# A nanobody against ribosomal protein bS20

We start with a nanobody that has no settled place on its target: the prediction cannot say with confidence how it sits. That target is bS20, a protein of the small ribosomal subunit in bacteria.

Here is the target: MANHKNALKKIRQDKKRNERNKSVRTRYRNLIKAVRVAVDGGDSAQAKEALKAAAPYLQRAASKGVIHANKAARHISRLTKQVEAMEG

And here is the starting nanobody: EVQLVESGGGVVQPGGSLRLSCAASGFTFSTYIMSWVRQAPGKGPEWVSSITRSGTLELYADSVKGRFTISRDNSKNTLYLQMNSLRPEDTALYYCAKQSRSKPGEDRSSQGTLVTVSS

Backbone model:
């Protein structure tokens, strides 16, 4: 009886966690894409604004365990280099 | 030969302020993007802030935005972090890092400076 109710609770918690992780993953990927699109288009001001949104979200995704911290730091570093290179 | 030496840490009460410094030598400081990273006891490293070579773009983690200010003085080869409105969750070992072209992770300071925020 208790095991059945605990199993149902765990199933609901697992489903909620998976939906959150998918949403977080989709959002940080879209934020990275927005930076890359702005860099590709030569719009330095837009690329800076996109990066200001992407970098903190990548760190937040890492704190939630959705992405490894090393991978988040690598994304932040690479995107920052790309945006800075637009200024010469 | 690359050296990054942090200073300015200490014990402060919640709401207090500290200014961290990172003195750089053994490389051309002005040509590198610089970052602050912190590691709380028993936790993994957490990116805090980055600043571009010229200082024209500053990036912050959401947890510190509005409270911390990164800056650099390329004439003094020094990176700074002004930390205001400190909270107990800011307690960590803080270290600076330069972005390497060849070996990420080896470009971090080996020491750091400890910040403790407690009553």
């Amino acid at each position: 009886m208790a095991n059945h109710k605990n199993a149902l609770k765990k199933i609901r918690q697992d489903k909620k966690r998976n939906e959150r992780n998918k949403s977080v993953r989709t959002r940080y990927r879209n934020l990275i894409k927005a930076v890359r699109v702005a860099v590709d288009g030569g719009d330095s001001a837009q690329a800076k604004e996109a990066l200001k949104a992407a970098a903190p979200y990548l760190q937040r995704a890492a704190s939630k365990g959705v992405i490894h911290a090393n991978k988040a730091a690598r994304h932040i570093s690479r995107l920052t280099k790309q945006v800075e290179a637009m200024e010469g | 030969e690359v050296q990054l030496v942090e200073s300015g840490g200490g014990v402060v009460q919640p709401g207090g302020s500290l200014r961290l410094s990172c003195a750089a030598s053994g490389f051309t400081f002005s040509t590198y993007i610089m970052s602050w990273v912190r590691q709380a006891p028993g936790k993994g490293p957490e990116w805090v802030s980055s600043i571009t070579r010229s200082g024209t773009l500053e990036l912050y983690a959401d947890s510190v935005k509005g409270r911390f200010t990164i800056s650099r003085d390329n004439s003094k080869n020094t990176l700074y972090l002004q930390m205001n409105s400190l909270r107990p969750e800011d307690t960590a070992l803080y270290y600076c890092a330069k972005q390497s072209r060849s070996k990420p992770g080896e470009d971090r300071s080996s020491q750091g400076t400890l910040v403790t925020v407690s009553s």

All the structures and binding effects you will meet are computed, not observed. Numbering runs sequentially along each chain, without an antibody scheme. Each step modifies the best design so far and is judged against it.

## CDR3 and the target's Ser77

We begin with K103G and E106F in CDR3, the third binding loop. Together they are predicted to improve binding, and we keep both. The nanobody now has a definite position, with its Phe106 against the target's Ser77, while its Gly103 makes no lasting contact. Glycine may help the loop turn and phenylalanine may supply packing surface, but we cannot divide the credit.

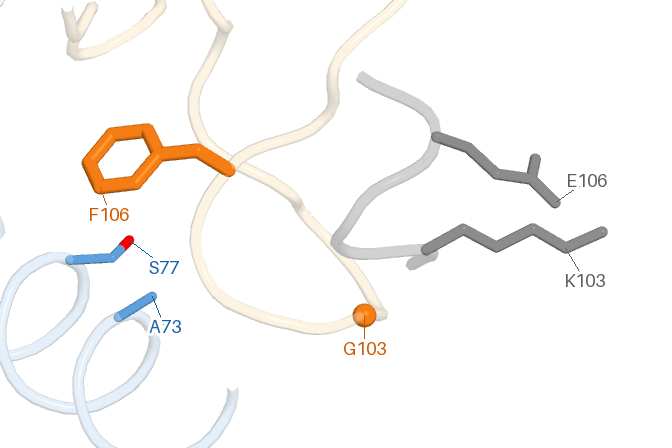
K103G and E106F near target Ala73 and Ser77, with the old binder overlaid on the new pose, old side chains gray, new ones orange and target residues blue. Each close-up shows one of several predicted models, with close polar atoms joined by dashes; the text goes by what most predictions agree on, which may be fewer bonds.

## CDR1, CDR2 and the target's Glu84

Now take R53Q, in CDR2. It comes out far behind in the prediction. Arg53 lies against the target's Glu84, forming a salt bridge and a backbone hydrogen bond. With neutral glutamine, the nanobody's placement becomes uncertain, which suggests that the charge pair is an anchor.

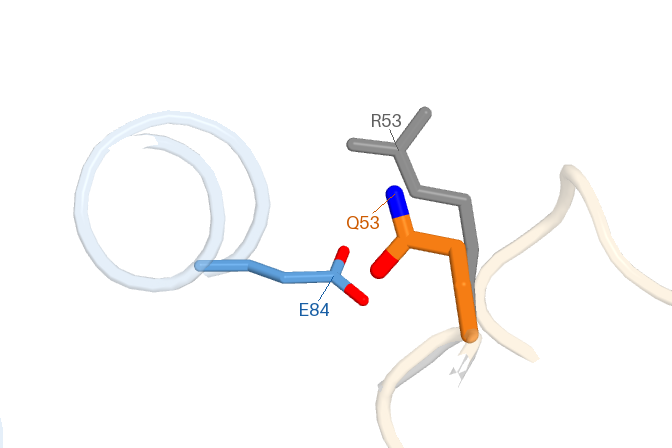
R53Q overlaid on the earlier pose, beside target Glu84.

Next door, S54D is predicted to improve binding, so it stays. Ser54 only grazes the target's Glu84, and aspartate puts a negative charge near that same acid. You would expect repulsion; the contacts do not explain this gain.

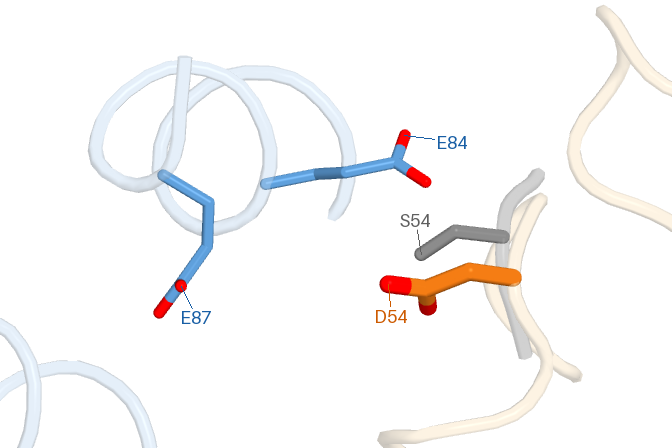
S54D with target Glu84 and Glu87.

Pairing T31D in CDR1 with L57F in CDR2 is predicted to impair binding severely. Beforehand, Thr31 has no regular partner and Leu57 rests on the target's Lys52. Afterwards, no reliable arrangement emerges, and this step alone cannot tell us which replacement is responsible.

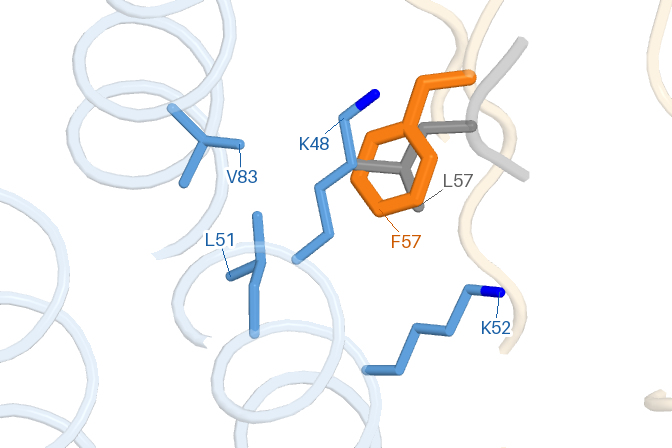
L57F with target Lys48, Leu51, Lys52 and Val83.

I33L, in CDR1, comes out far behind in the prediction. Isoleucine touches the target's Thr80, Lys81 and Glu84, whereas leucine reaches only Thr80. The binder's Phe106 picks up target Ala73, but its Gly105 loses a backbone hydrogen bond to Ser77. These side chains are equal in size, so where they branch probably matters.

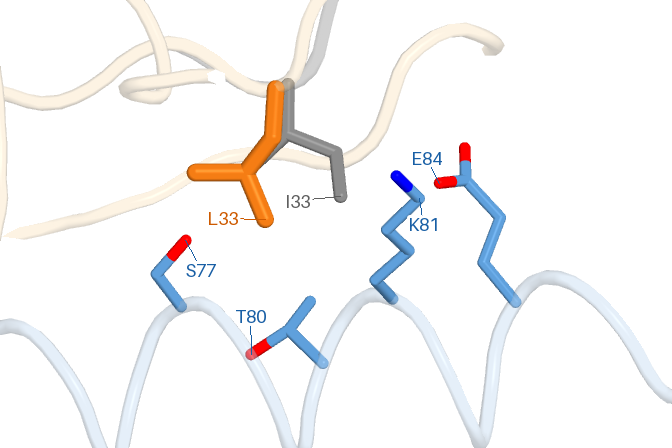
I33L among target Ser77, Thr80, Lys81 and Glu84.

## Around the binder's Gly105 and Leu57

Back in CDR3, G105W is predicted to impair binding greatly. Glycine's backbone bond to target Ser77 disappears, and tryptophan finds no stable partner. The binder's Pro104 leaves target Arg74, its Phe106 leaves Ser77, and its Arg101 approaches the target's similarly charged Lys81. The bulky ring seems to rearrange the loop.

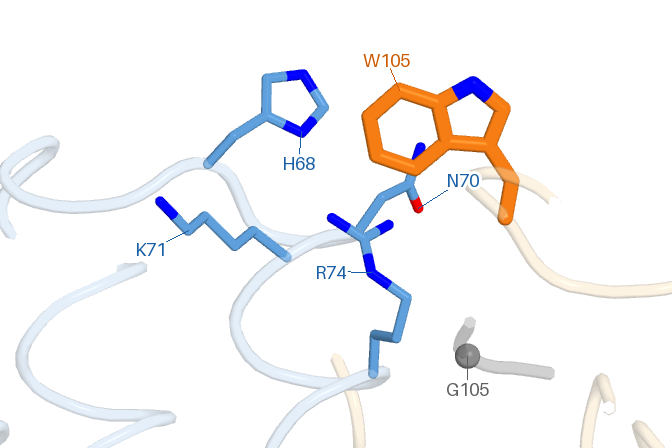
G105W near target His68, Asn70, Lys71 and Arg74, with the old binder overlaid on the new pose.

What about L57F alone? It falls far behind in the prediction. Leucine contacts the target's Lys52, while phenylalanine spreads across Lys48, Leu51 and Lys52. Broader contact need not mean a better fit, though the contacts leave the penalty unexplained.

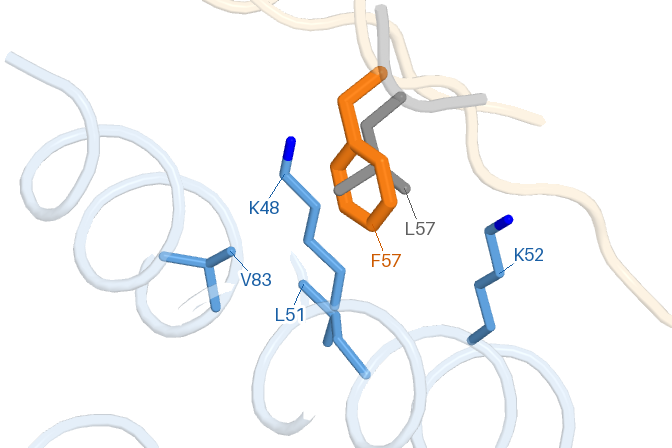
L57F on its own, with target Lys48, Leu51, Lys52 and Val83.

G105D is predicted to impair binding. Aspartate gives up the bond to target Ser77 and holds nothing in its place. The binder's Phe106 and Leu57 lose their packing, and target Gln59 trades a backbone hydrogen bond with the binder's Trp47 for a bond with its Glu46. Even a modest side chain here apparently disturbs distant contacts.

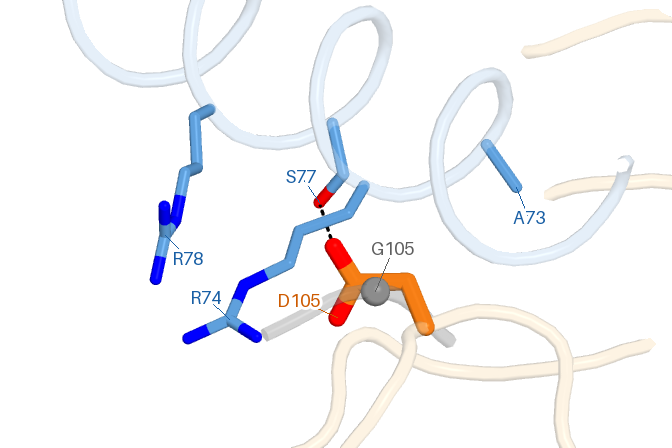
G105D with target Ala73, Arg74, Ser77 and Arg78.

G105T with F106R lands far behind in the prediction. Both original residues engage the target's Ser77, and without them the nanobody cannot be placed reliably. A branched side chain may strain the turn, or arginine may suit this basic helix poorly.

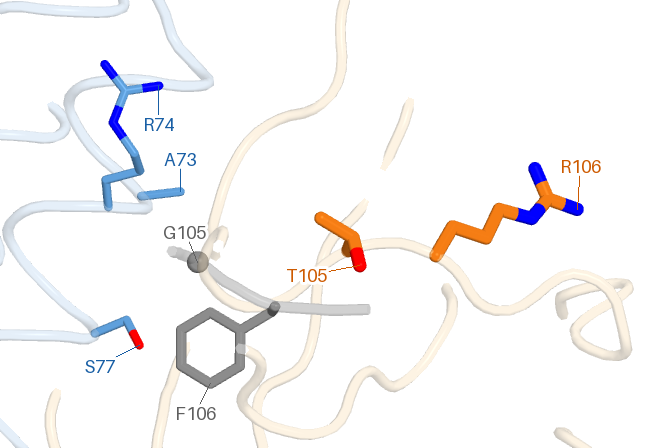
G105T and F106R overlaid on the earlier pose, near target Ala73, Arg74 and Ser77.

D54E with G105P is predicted to impair binding sharply, and the modelled complex becomes uncertain. Glutamate lengthens the acid beside target Glu84, while proline stiffens the backbone that bonded to target Ser77 and removes its amide hydrogen. Either could contribute.

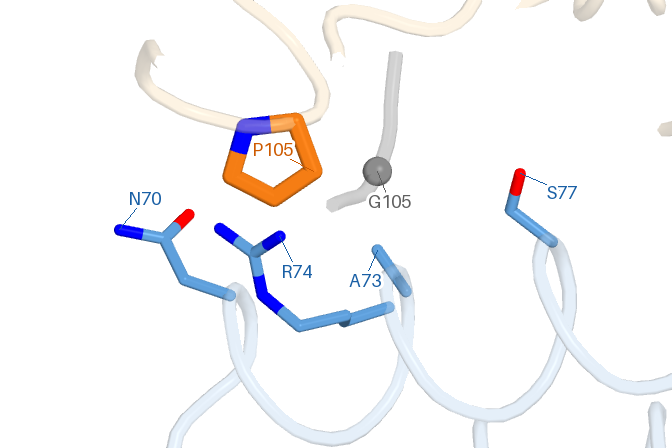
G105P with target Asn70, Ala73, Arg74 and Ser77.

L57F with G105S comes out far behind in the prediction. Where leucine met target Lys52 and glycine met Ser77, we now have no trustworthy interface. Since L57F is costly alone, we cannot judge serine separately.

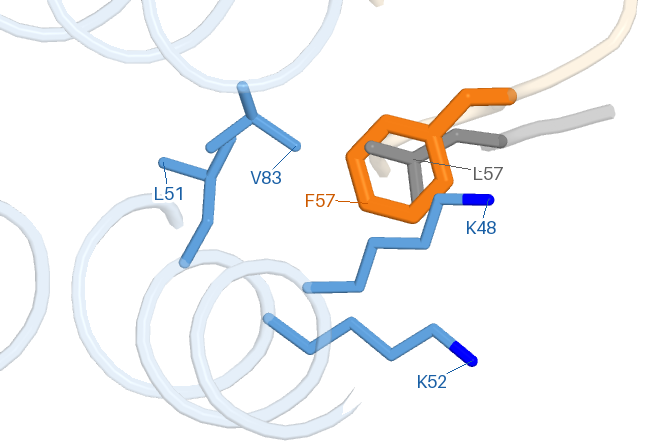
L57F from this pair, with target Lys48, Leu51, Lys52 and Val83.

## CDR3 along the target's helix, from Arg74 to Lys81

Now P104D. It is predicted to improve binding greatly, and we carry it forward. Like proline, aspartate lies against the target's Arg74, but it adds a salt bridge to Arg78, one helical turn along. The binder's Gly103 gains a backbone hydrogen bond to Ser77, and its Leu57 shifts from target Lys52 to Lys48. Complementary charge and a freer backbone may both help.

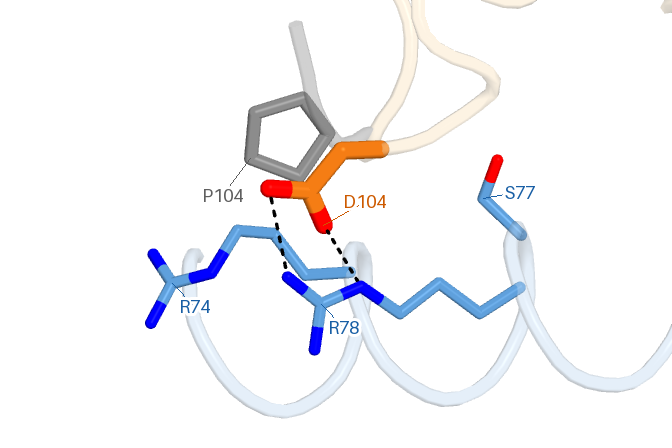
P104D with target Arg74, Ser77 and Arg78.

E58T in CDR2 with Q99E in CDR3 comes out far behind in the prediction. Position 58 merely brushes target Lys52 either way. Gln99 hydrogen-bonds to the side chain and backbone of target Ser77, whereas glutamate turns to a salt bridge with Lys81. Framework contacts around target Pro56 and Gln59 also change, suggesting a shifted fit.

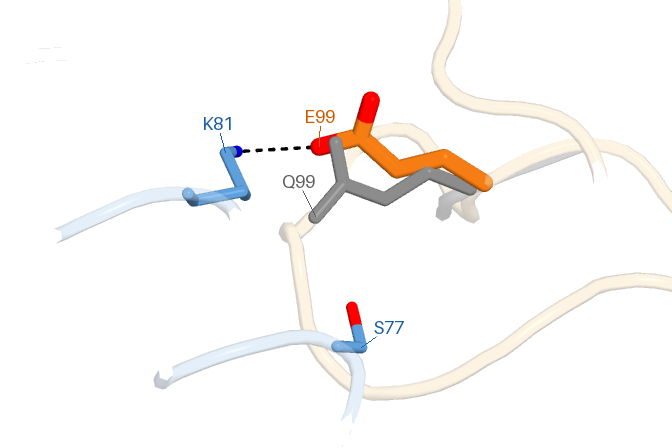
Q99E with target Ser77 and Lys81.

G103L is predicted to impair binding heavily. Leucine reaches the target's Ala73, but the backbone bonds from binder positions 103 and 105 to Ser77 vanish. So do the binder's Asp104 salt bridge and its Gln99 bond to Ser77's backbone. Glycine probably permits the loop shape that supports them all.

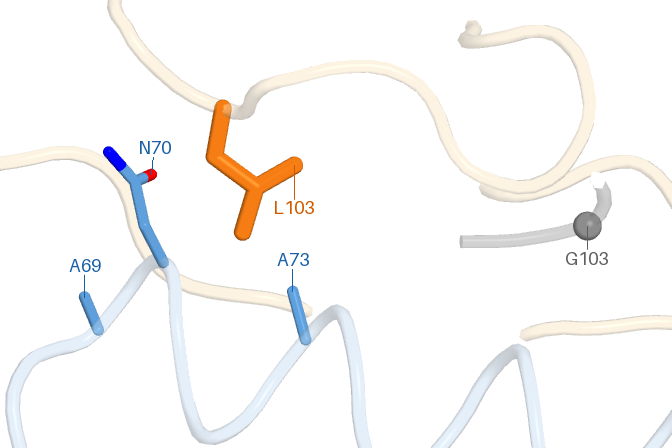
G103L near target Ala69, Asn70 and Ala73, with the old binder overlaid on the new pose.

Q99W with F106H falls far behind in the prediction, leaving no dependable placement. Two partners of target Ser77 change at once: a hydrogen-bonding amide becomes a large ring, and a hydrophobic ring becomes smaller and more polar. We cannot separate their effects.

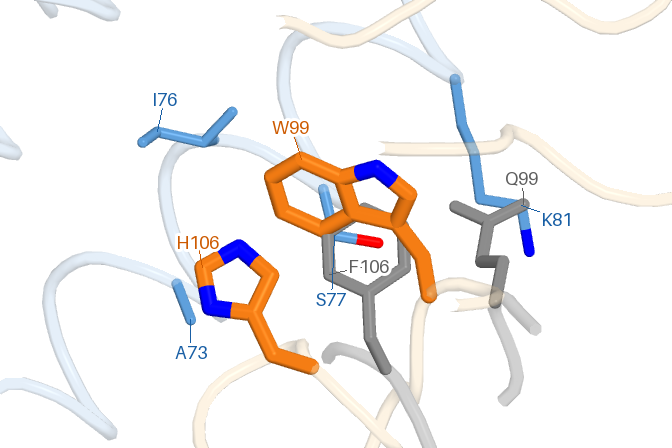
Q99W and F106H with target Ala73, Ile76, Ser77 and Lys81.

D104T is predicted to impair binding. Threonine only skims the target's Arg74 and cannot form the salt bridge to Arg78. That supports the idea that aspartate's charge contributes something beyond the removal of proline.

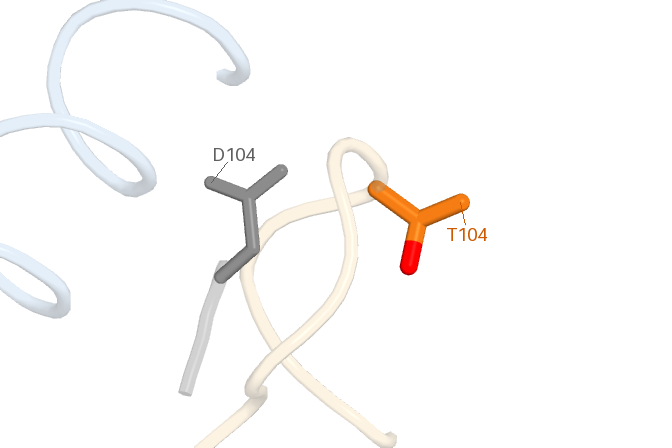
D104T, with the old binder overlaid on the new pose and no target residue near enough to draw.

Q99E by itself comes out behind in the prediction. Glutamate again exchanges the hydrogen bonds to target Ser77 for packing and a salt bridge at Lys81, apparently a poor trade. The loss is smaller than with E58T included, so that replacement probably carries its own cost.

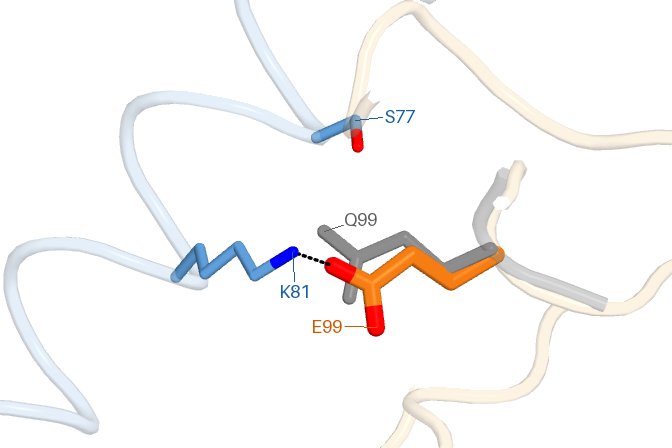
Q99E on its own, with target Ser77 and Lys81.

Q99H with S102K leaves predicted binding about unchanged, and the best design so far stands. Histidine rests against target Ser77 and keeps a hydrogen bond to it, while Lys102 loses serine's faint contact with target Lys81. Among other shifts, the binder's Ser100 gains a backbone bond to Lys81 as its Gly103 loses one to Ser77. Gains and losses may simply cancel.

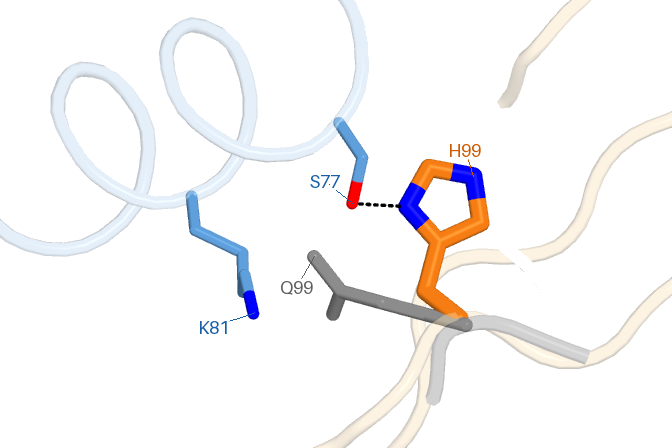
Q99H with target Ser77 and Lys81.

## The whole interface

The best design overall carries S54D, K103G, P104D and E106F. It comes out far ahead of the start in the prediction, with a confidently modelled interface.

Here is its sequence: EVQLVESGGGVVQPGGSLRLSCAASGFTFSTYIMSWVRQAPGKGPEWVSSITRDGTLELYADSVKGRFTISRDNSKNTLYLQMNSLRPEDTALYYCAKQSRSGDGFDRSSQGTLVTVSS

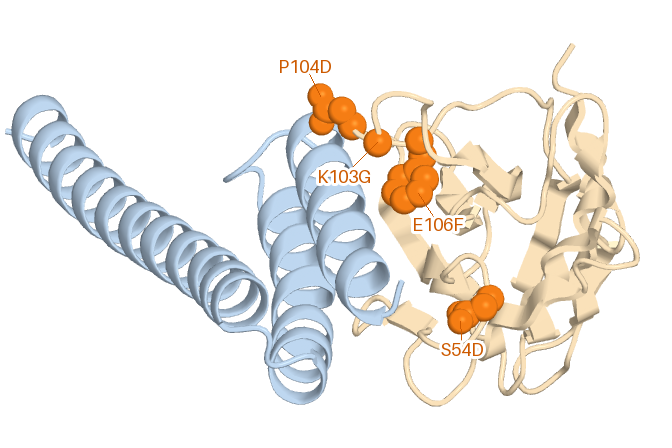
The final complex, with the target pale blue, the binder pale orange and side chains that differ from the start as orange spheres.

So what does this target want? The predictions favor a CDR3 gathered around its Ser77: a hydrogen-bonding side chain such as glutamine at binder position 99, glycines at 103 and 105, and phenylalanine at 106, although that position never changes alone. At 104, they favor aspartate to meet the target's Arg78.

Around the target's Glu84, they favor the binder's beta-branched Ile33, its positive Arg53 and, for unclear reasons, Asp54. The framework completes the modelled interface, with Trp47 and Leu59 providing hydrophobic packing and Asp62 pairing with target Arg60, though no step varies those.

The predictions argue against replacing either CDR3 glycine, neutralizing binder positions 53 or 104, and putting phenylalanine at 57. Nor do they reward a new salt bridge that costs the hydrogen bonds to the target's Ser77.